# Editing a minibinder against UPF0146 protein ENG52_03800

The surface covered by this 80-residue minibinder combined a helical stretch, rich in nonpolar side chains, with a neighbouring patch of mixed polarity and the C-terminal tail. It belonged to the target, UPF0146 protein ENG52_03800 from Nitrososphaerota.

Target sequence: MSGGEGRKTGRSTGLQNSTKPPKYFREIAECVSRRYASAGKIVEVGVGRSPYTILLLRELLPGAELTAVDVDEEAVEELRKMGLKAFVDDLTSPSLEIYEGADLIYSIRPPFELIPNIASLGARVGSDVLIAPLSEDAHLSDLSGWKMLRLGEAAVYILEKPYNLSYK

Starting binder: GVEEFLRAILENVDIDKLREQYREYAELGEEEAYRKFMFYAQMVMFQIAAERGLDHLKFGPALRELIESIIEIFREELRR

The two are predicted to dock like this:
């Protein structure tokens, strides 16, 4: 790779042979990079085995502190091997210090049962929240505070502070 | 237990808002209304649970059964 080759080759990983990230993850990264260009800290939760977006953000937002979170210890260890700041955490009982100062907490295809936990986490630390849902049946914009953004192939949903999690 | 969980949800949910939302979805047909309302109601009730430290993951199946009952009530209301 031309311009970035000295930096990327100095960090040889299993990703050097990877095909381009799937368009879906690229579109999310591009959206986040534009809307959060001035962010100091961004956290992805539920990263699992698909760090495509956070790795793209590392290139697109080199000044931002990027943190990856997952409940699976093995997944987190693999993320650390890729040079990511990564933590093991359970979103049903989160360690708030991981998320303090975040301008954005986002999750790609989270289990839908955990979306309320992620929203509550954002509210508690004063962060925006972005969800790219697993299914198009996840019409989060019918819920108070959520706004839809259309990205080429998919929609993502944003909770921007200040927001109210009450649906009454 | 489960009875206490469901009571806490029902005490904090706006049933009139749920009814309004179901009626909007019902214009799409019963099958689609069921799918959309099941997601909507679960999200509302999960949020209530999350804000109050209740274990919606443990009691998720019971919550779905509650929502099924609510749907039947709303369907009967529409037949009048």
């Amino acid at each position: 790779m031309s311009g970035g080759e000295g930096r990327k080759t100095g960090r040889s990983t299993g990703l050097q042979n990877s095909t381009k990230p799937p368009k879906y993850f690229r579109e999310i990264a591009e959206c986040v990079s534009r809307r959060y260009a001035s962010a100091g800290k961004i956290v992805e939760v539920g990263v699992g085995r698909s760090p495509y977006t956070i790795l793209l953000l590392r290139e697109l937002l080199p000044g931002a502190e990027l943190t990856a979170v997952d409940v699976d210890e093995e997944a987190v260890e693999e993320l650390r091997k890729m040079g990511l700041k990564a933590f093991v955490d359970d979103l049903t009982s989160p360690s708030l210090e991981i998320y303090e100062g975040a301008d954005l907490i986002y999750s790609i295809r989270p289990p839908f049962e955990l979306i309320p936990n992620i929203a509550s986490l954002g509210a508690r630390v004063g962060s925006d929240v972005l969800i790219a849902p697993l299914s198009e049946d996840a019409h989060l914009s019918d819920l108070s505070g959520w706004k839809m953004l259309r990205l080429g192939e998919a929609a993502v949903y944003i909770l921007e502070k200040p927001y109210n999690l009450s649906y009454k | 237990g489960v009875e206490e969980f469901l009571r806490a949800i029902l005490e904090n949910v706006d049933i009139d808002k749920l009814r309004e939302q179901y009626r909007e979805y019902a214009e799409l047909g019963e099958e689609e209304a069921y799918r959309k309302f099941m997601f909507y109601a679960q999200m509302v009730m999960f949020q209530i649970a999350a804000e109050r430290g209740l274990d919606h993951l443990k009691f998720g199946p019971a919550l779905r059964e509650l929502i099924e009952s609510i749907i039947e009530i709303f369907r009967e209301e529409l037949r009048r």

The binder's third helix supplied most of the starting interface. Its F39, M43, F46, Q47 and A50 lay across a patch including target F112, I115, P116, L140 and L143. Around them, binder Y25, K36 and H56 formed hydrogen bonds to target D142, H139 and N117, respectively.

All structures were computed, and every effect reflects a rating of a predicted interface, not a measurement. Each design was made from and compared with the working design, the best one up to that point.

## Design 1: F46R+A50V

F46R+A50V greatly reduced predicted binding. Binder F46 had rested against target F112, E113 and P116, and A50 against P116. The variant could not be placed reliably, so there were no new contacts to show whether the added charge, the added bulk or their combination was responsible.

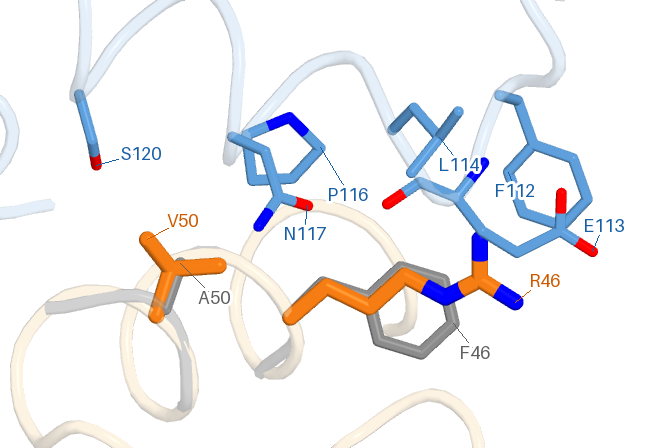
F46R+A50V is overlaid on the earlier pose, with old side chains in gray, new ones in orange, and target residues, including F112, E113 and P116, in blue. Each close-up shows one of several predicted models, with close polar atoms joined by dashes; the discussion ignores those that don't recur across predictions.

## Design 2: Y25W+E51Q

Y25W+E51Q ranked far lower than the starting design. Tryptophan lacks tyrosine's hydroxyl, and the hydrogen bond to target D142 gave way to a glancing contact. Binder Q51 only brushed target Y163 and N164. The whole binder also shifted, taking its Q42 and F46 off target F112, so the damage may have extended well beyond the edited sites.

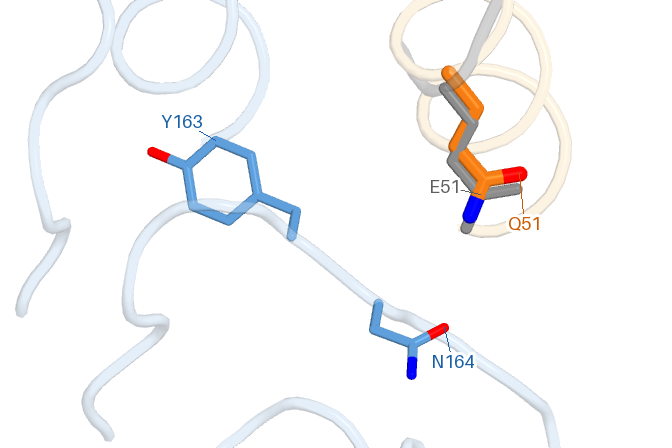
E51Q is shown near target Y163 and N164, with the old binder overlaid on the new pose.

## Design 3: A50T+L57Y

With A50T+L57Y, the modelled interface deteriorated sharply. Binder A50 had touched target P116, while L57, in a loop, had leaned on target E113. Both replacements were larger and carried a hydroxyl, but without a dependable pose, crowding remained only a guess.

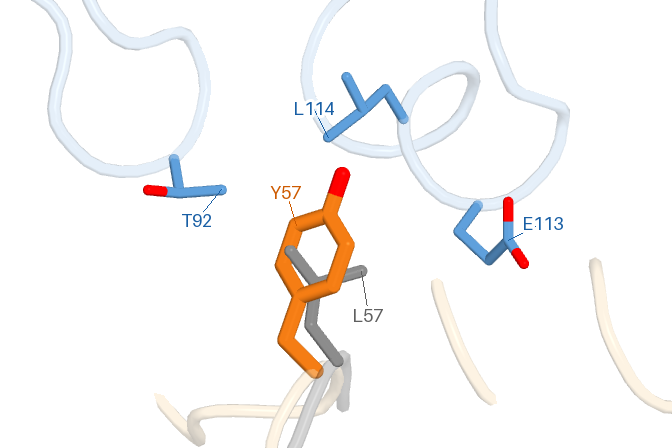
L57Y is overlaid on the earlier pose beside target T92, E113 and L114.

## Design 4: F46R+Q47F

F46R+Q47F improved predicted binding and became the working design. Binder Q47 had contacted target P116 and L165 and hydrogen-bonded to the P116 backbone. F47 gave up that bond but also reached target I115, A119 and W146, a nonpolar setting that plausibly suited an aromatic ring better than an amide.

Binder R46 lost target F112 but stayed against P116 and E113, whose negative charge could complement arginine, although no salt bridge appeared. Neither edit was tested alone, so the gain belonged to the pair.

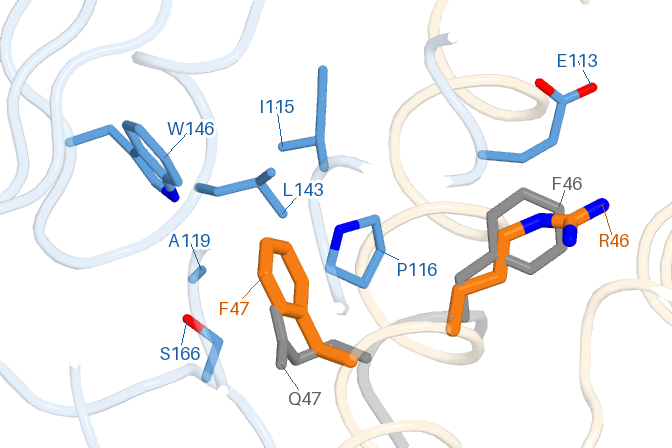
F46R+Q47F is shown among target residues including E113, I115, P116, A119 and W146.

## Design 5: E27K

E27K underperformed badly in silico. Binder E27, in the second helix, had made no lasting contact with the target, and the variant yielded no trustworthy pose. The contacts did not explain why this charge reversal cost so much.

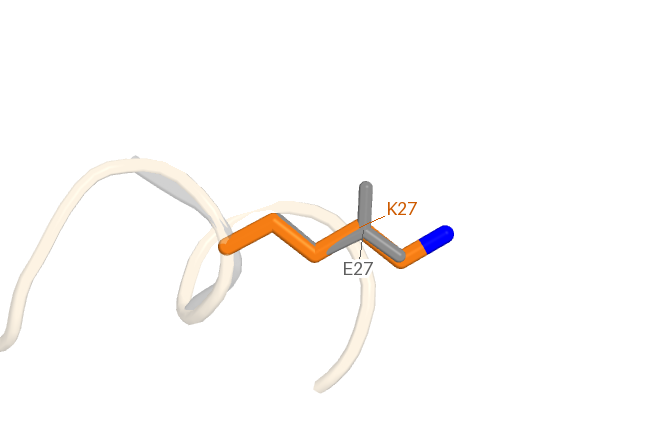
E27K is overlaid on the earlier pose, with no target residue near enough to draw.

## Design 6: F59Y

F59Y was predicted to impair binding severely. Neither ring at this site in the fourth helix consistently met the target. Elsewhere, binder M43, F47 and E51 lost contact with target L140, I115 and L165, respectively. The added hydroxyl may have acted indirectly, through the binder's own packing.

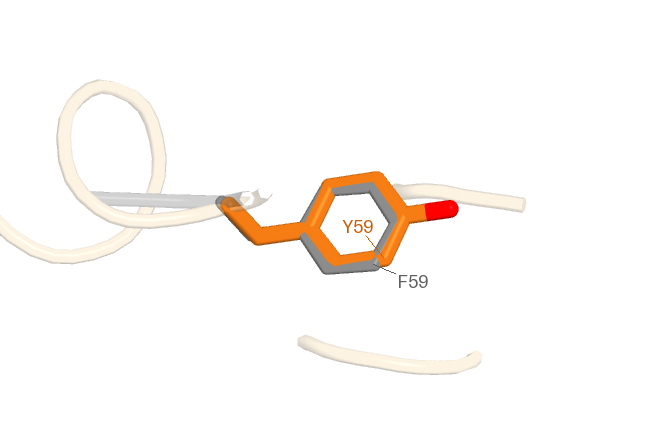
F59Y is shown with the old binder overlaid on the new pose and no target residue in range.

## Design 7: Y25N

Y25N ranked lower than the working design. Binder Y25 had both touched and hydrogen-bonded to target D142, whereas asparagine, probably too short to span the gap, made no stable contact. Binder R35 also lost its salt bridge to target D137, while binder F39 and M43 came away from target A138 and L140.

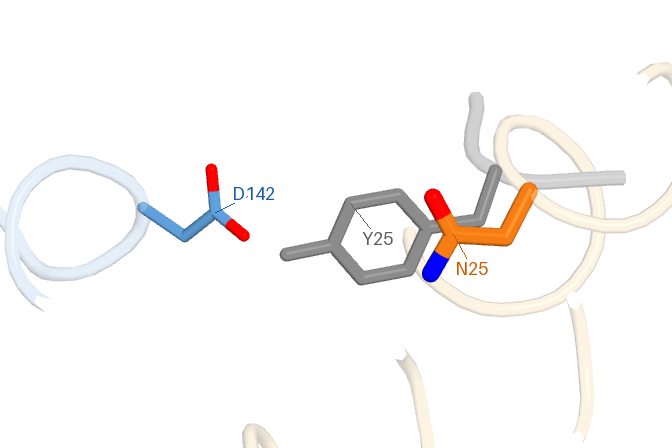
Y25N is shown with target D142.

## Design 8: K17F+F59Y

K17F+F59Y outperformed the working design in silico, and both edits were carried forward. In the second helix, binder K17 had grazed target S144, and F17 merely grazed target K168. Binder Y59 still had no persistent target contact. Binder V44 gained contact with target K168, but F47 lost target I115 and W146, and E51 lost target L165.

Since F59Y alone had ranked far lower on the same background, K17F appeared to make the difference here, though the contacts did not reveal how.

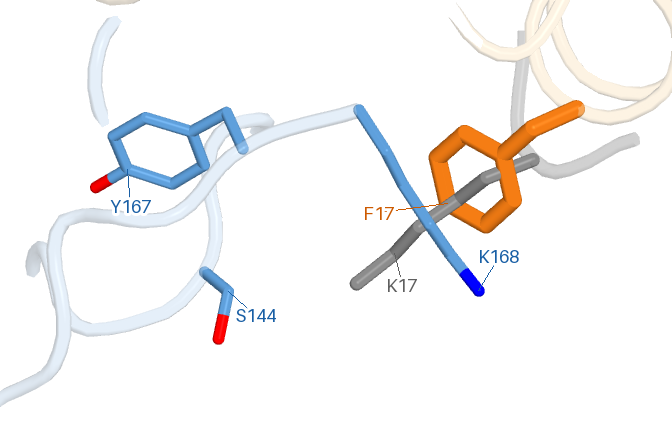
K17F is shown near target S144, Y167 and K168.

## Design 9: V44K

Predicted binding was reduced by V44K. Binder V44 had rested on target K168. Lysine kept that contact, reached target L143 and hydrogen-bonded to the backbone of target Y167 and K168, while binder F47 lost target Y167. The new bonds may not have repaid that lost packing, or the cost of placing a positive charge beside another lysine.

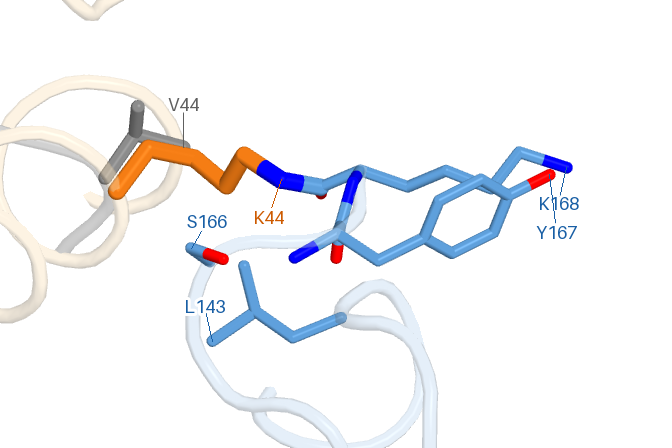
V44K is shown with target L143, S166, Y167 and K168.

## Design 10: Y25Q+H56T

Y25Q+H56T made the modelled interface deteriorate markedly. Binder T56 preserved histidine's hydrogen bond to target N117, but Q25 no longer held target D142, and binder F39 lost target A138. The resemblance to Y25N suggested that removing tyrosine contributed, although a cost from H56T could not be excluded.

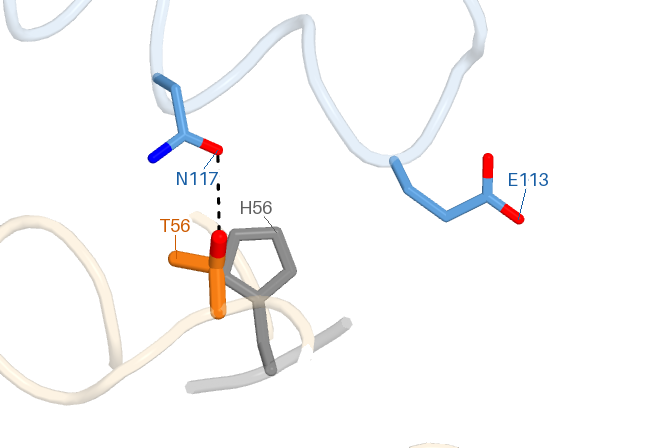
H56T is shown beside target E113 and N117.

## Design 11: A50V

The modelled interface improved with A50V, which joined the working design. Binder A50 had by now only skimmed target P116 and S120. Valine settled against P116, its extra methyl groups probably filling a small gap beside the proline ring.

The binder now carried R46 and V50, the pair that had ranked far lower in Design 1. Their effect evidently depended on the background, which had since gained F47, F17 and Y59.

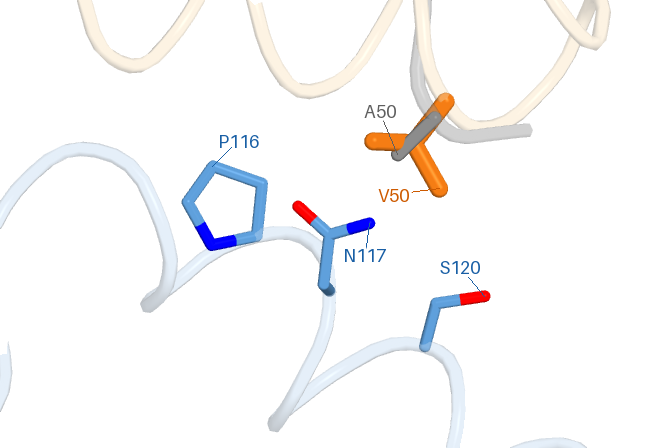
A50V is shown with target P116, N117 and S120.

## Design 12: Y25H+F39I

Y25H+F39I was predicted to impair binding heavily. Binder Y25 had bonded to target D142, and F39 had spanned target F112, D137, A138, H139 and L140. Both replacements were smaller and may have fallen short of those partners, but no reliable pose emerged to test that idea.

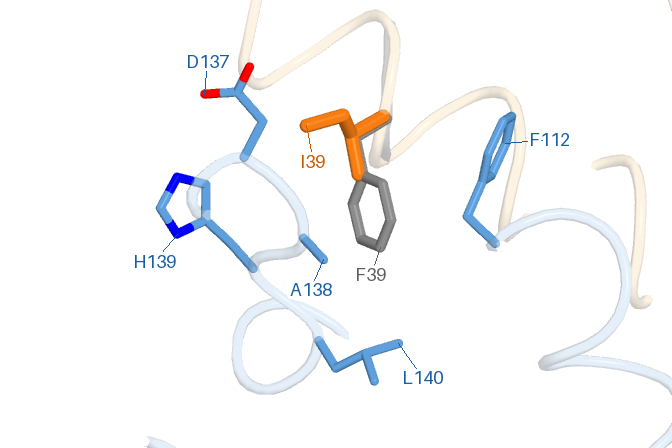
F39I is overlaid on the earlier pose among target F112, D137, A138, H139 and L140.

## Design 13: F39H+L57N

F39H+L57N ranked much lower. Binder H39 retained target F112, D137 and H139 but not A138 or L140, and binder M43 also lost L140. Binder N57 exchanged leucine's contact with target E113 for a hydrogen bond to target N117. Both edits traded nonpolar surface for polar groups, and either could have contributed.

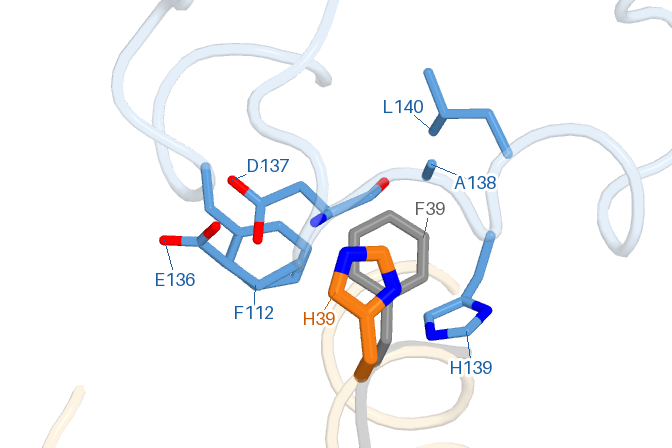
F39H is shown among target residues including F112, D137, H139 and L140.

## Design 14: F39Q

F39Q underperformed the working design in silico. Glutamine stayed against target F112 and H139 and added a hydrogen bond to H139, but lost D137, A138 and L140. Binder M43 again left target L140, while F47 gained target L143. This single edit suggested that the broad phenyl ring was worth more here than a new polar bond.

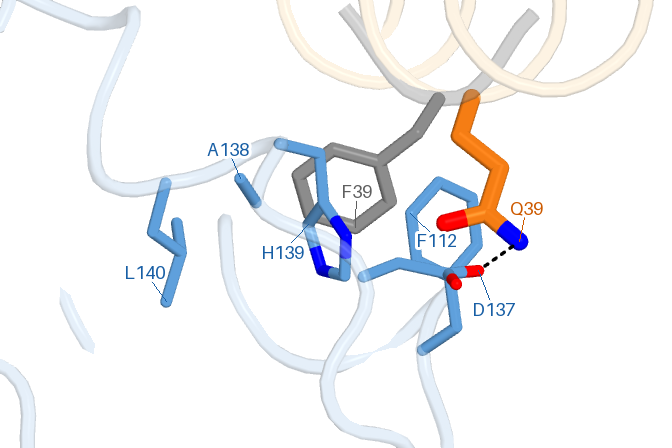
F39Q is shown with target F112, D137, A138, H139 and L140.

## Design 15: F17K+H56N

F17K+H56N left predicted binding essentially unchanged, and neither edit was kept. Binder K17, like F17, only brushed target K168. Binder N56 maintained the hydrogen bond to target N117 and added another to the target E113 backbone. The edits may each have been neutral or may have offset one another, but F17 was dispensable in this setting.

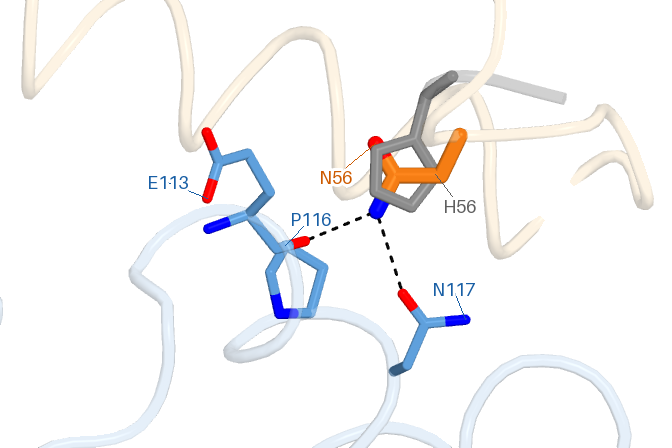
H56N is shown beside target E113, P116 and N117.

## The resulting design: K17F+F46R+Q47F+A50V+F59Y

Design 11 was the best overall. It ranked far higher than the starting binder, and its interface was predicted with confidence.

Final binder: GVEEFLRAILENVDIDFLREQYREYAELGEEEAYRKFMFYAQMVMRFIAVERGLDHLKYGPALRELIESIIEIFREELRR

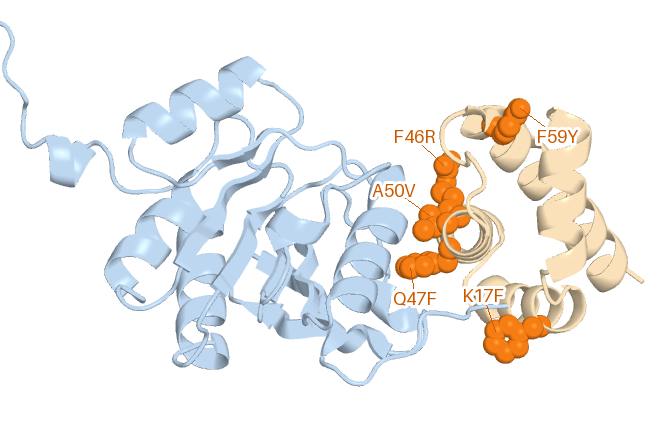
The final complex shows the target in pale blue, the binder in pale orange and the edited side chains as orange spheres.

## What the predictions favored

The predictions favored a largely nonpolar face on the binder's third helix. It placed a phenyl ring at 39 against target F112 and residues 137–140, M43 against target I115, L140 and L143, and a small branched side chain at 50 on target P116. Binder F47, beside target A119, L165 and Y167, was favored together with R46 beside target E113.

At the rim, they favored binder Y25 reaching target D142, and every design that replaced it ranked lower. Binder position 56 hydrogen-bonded to target N117 with each polar side chain tried. Positions 17 and 59 offered no general rule.

The edits to avoid, by these predictions, were smaller polar side chains at binder positions 25 and 39, and lysine at 27 or 44. At 39 and 44, intact nonpolar packing was favored over added hydrogen bonds.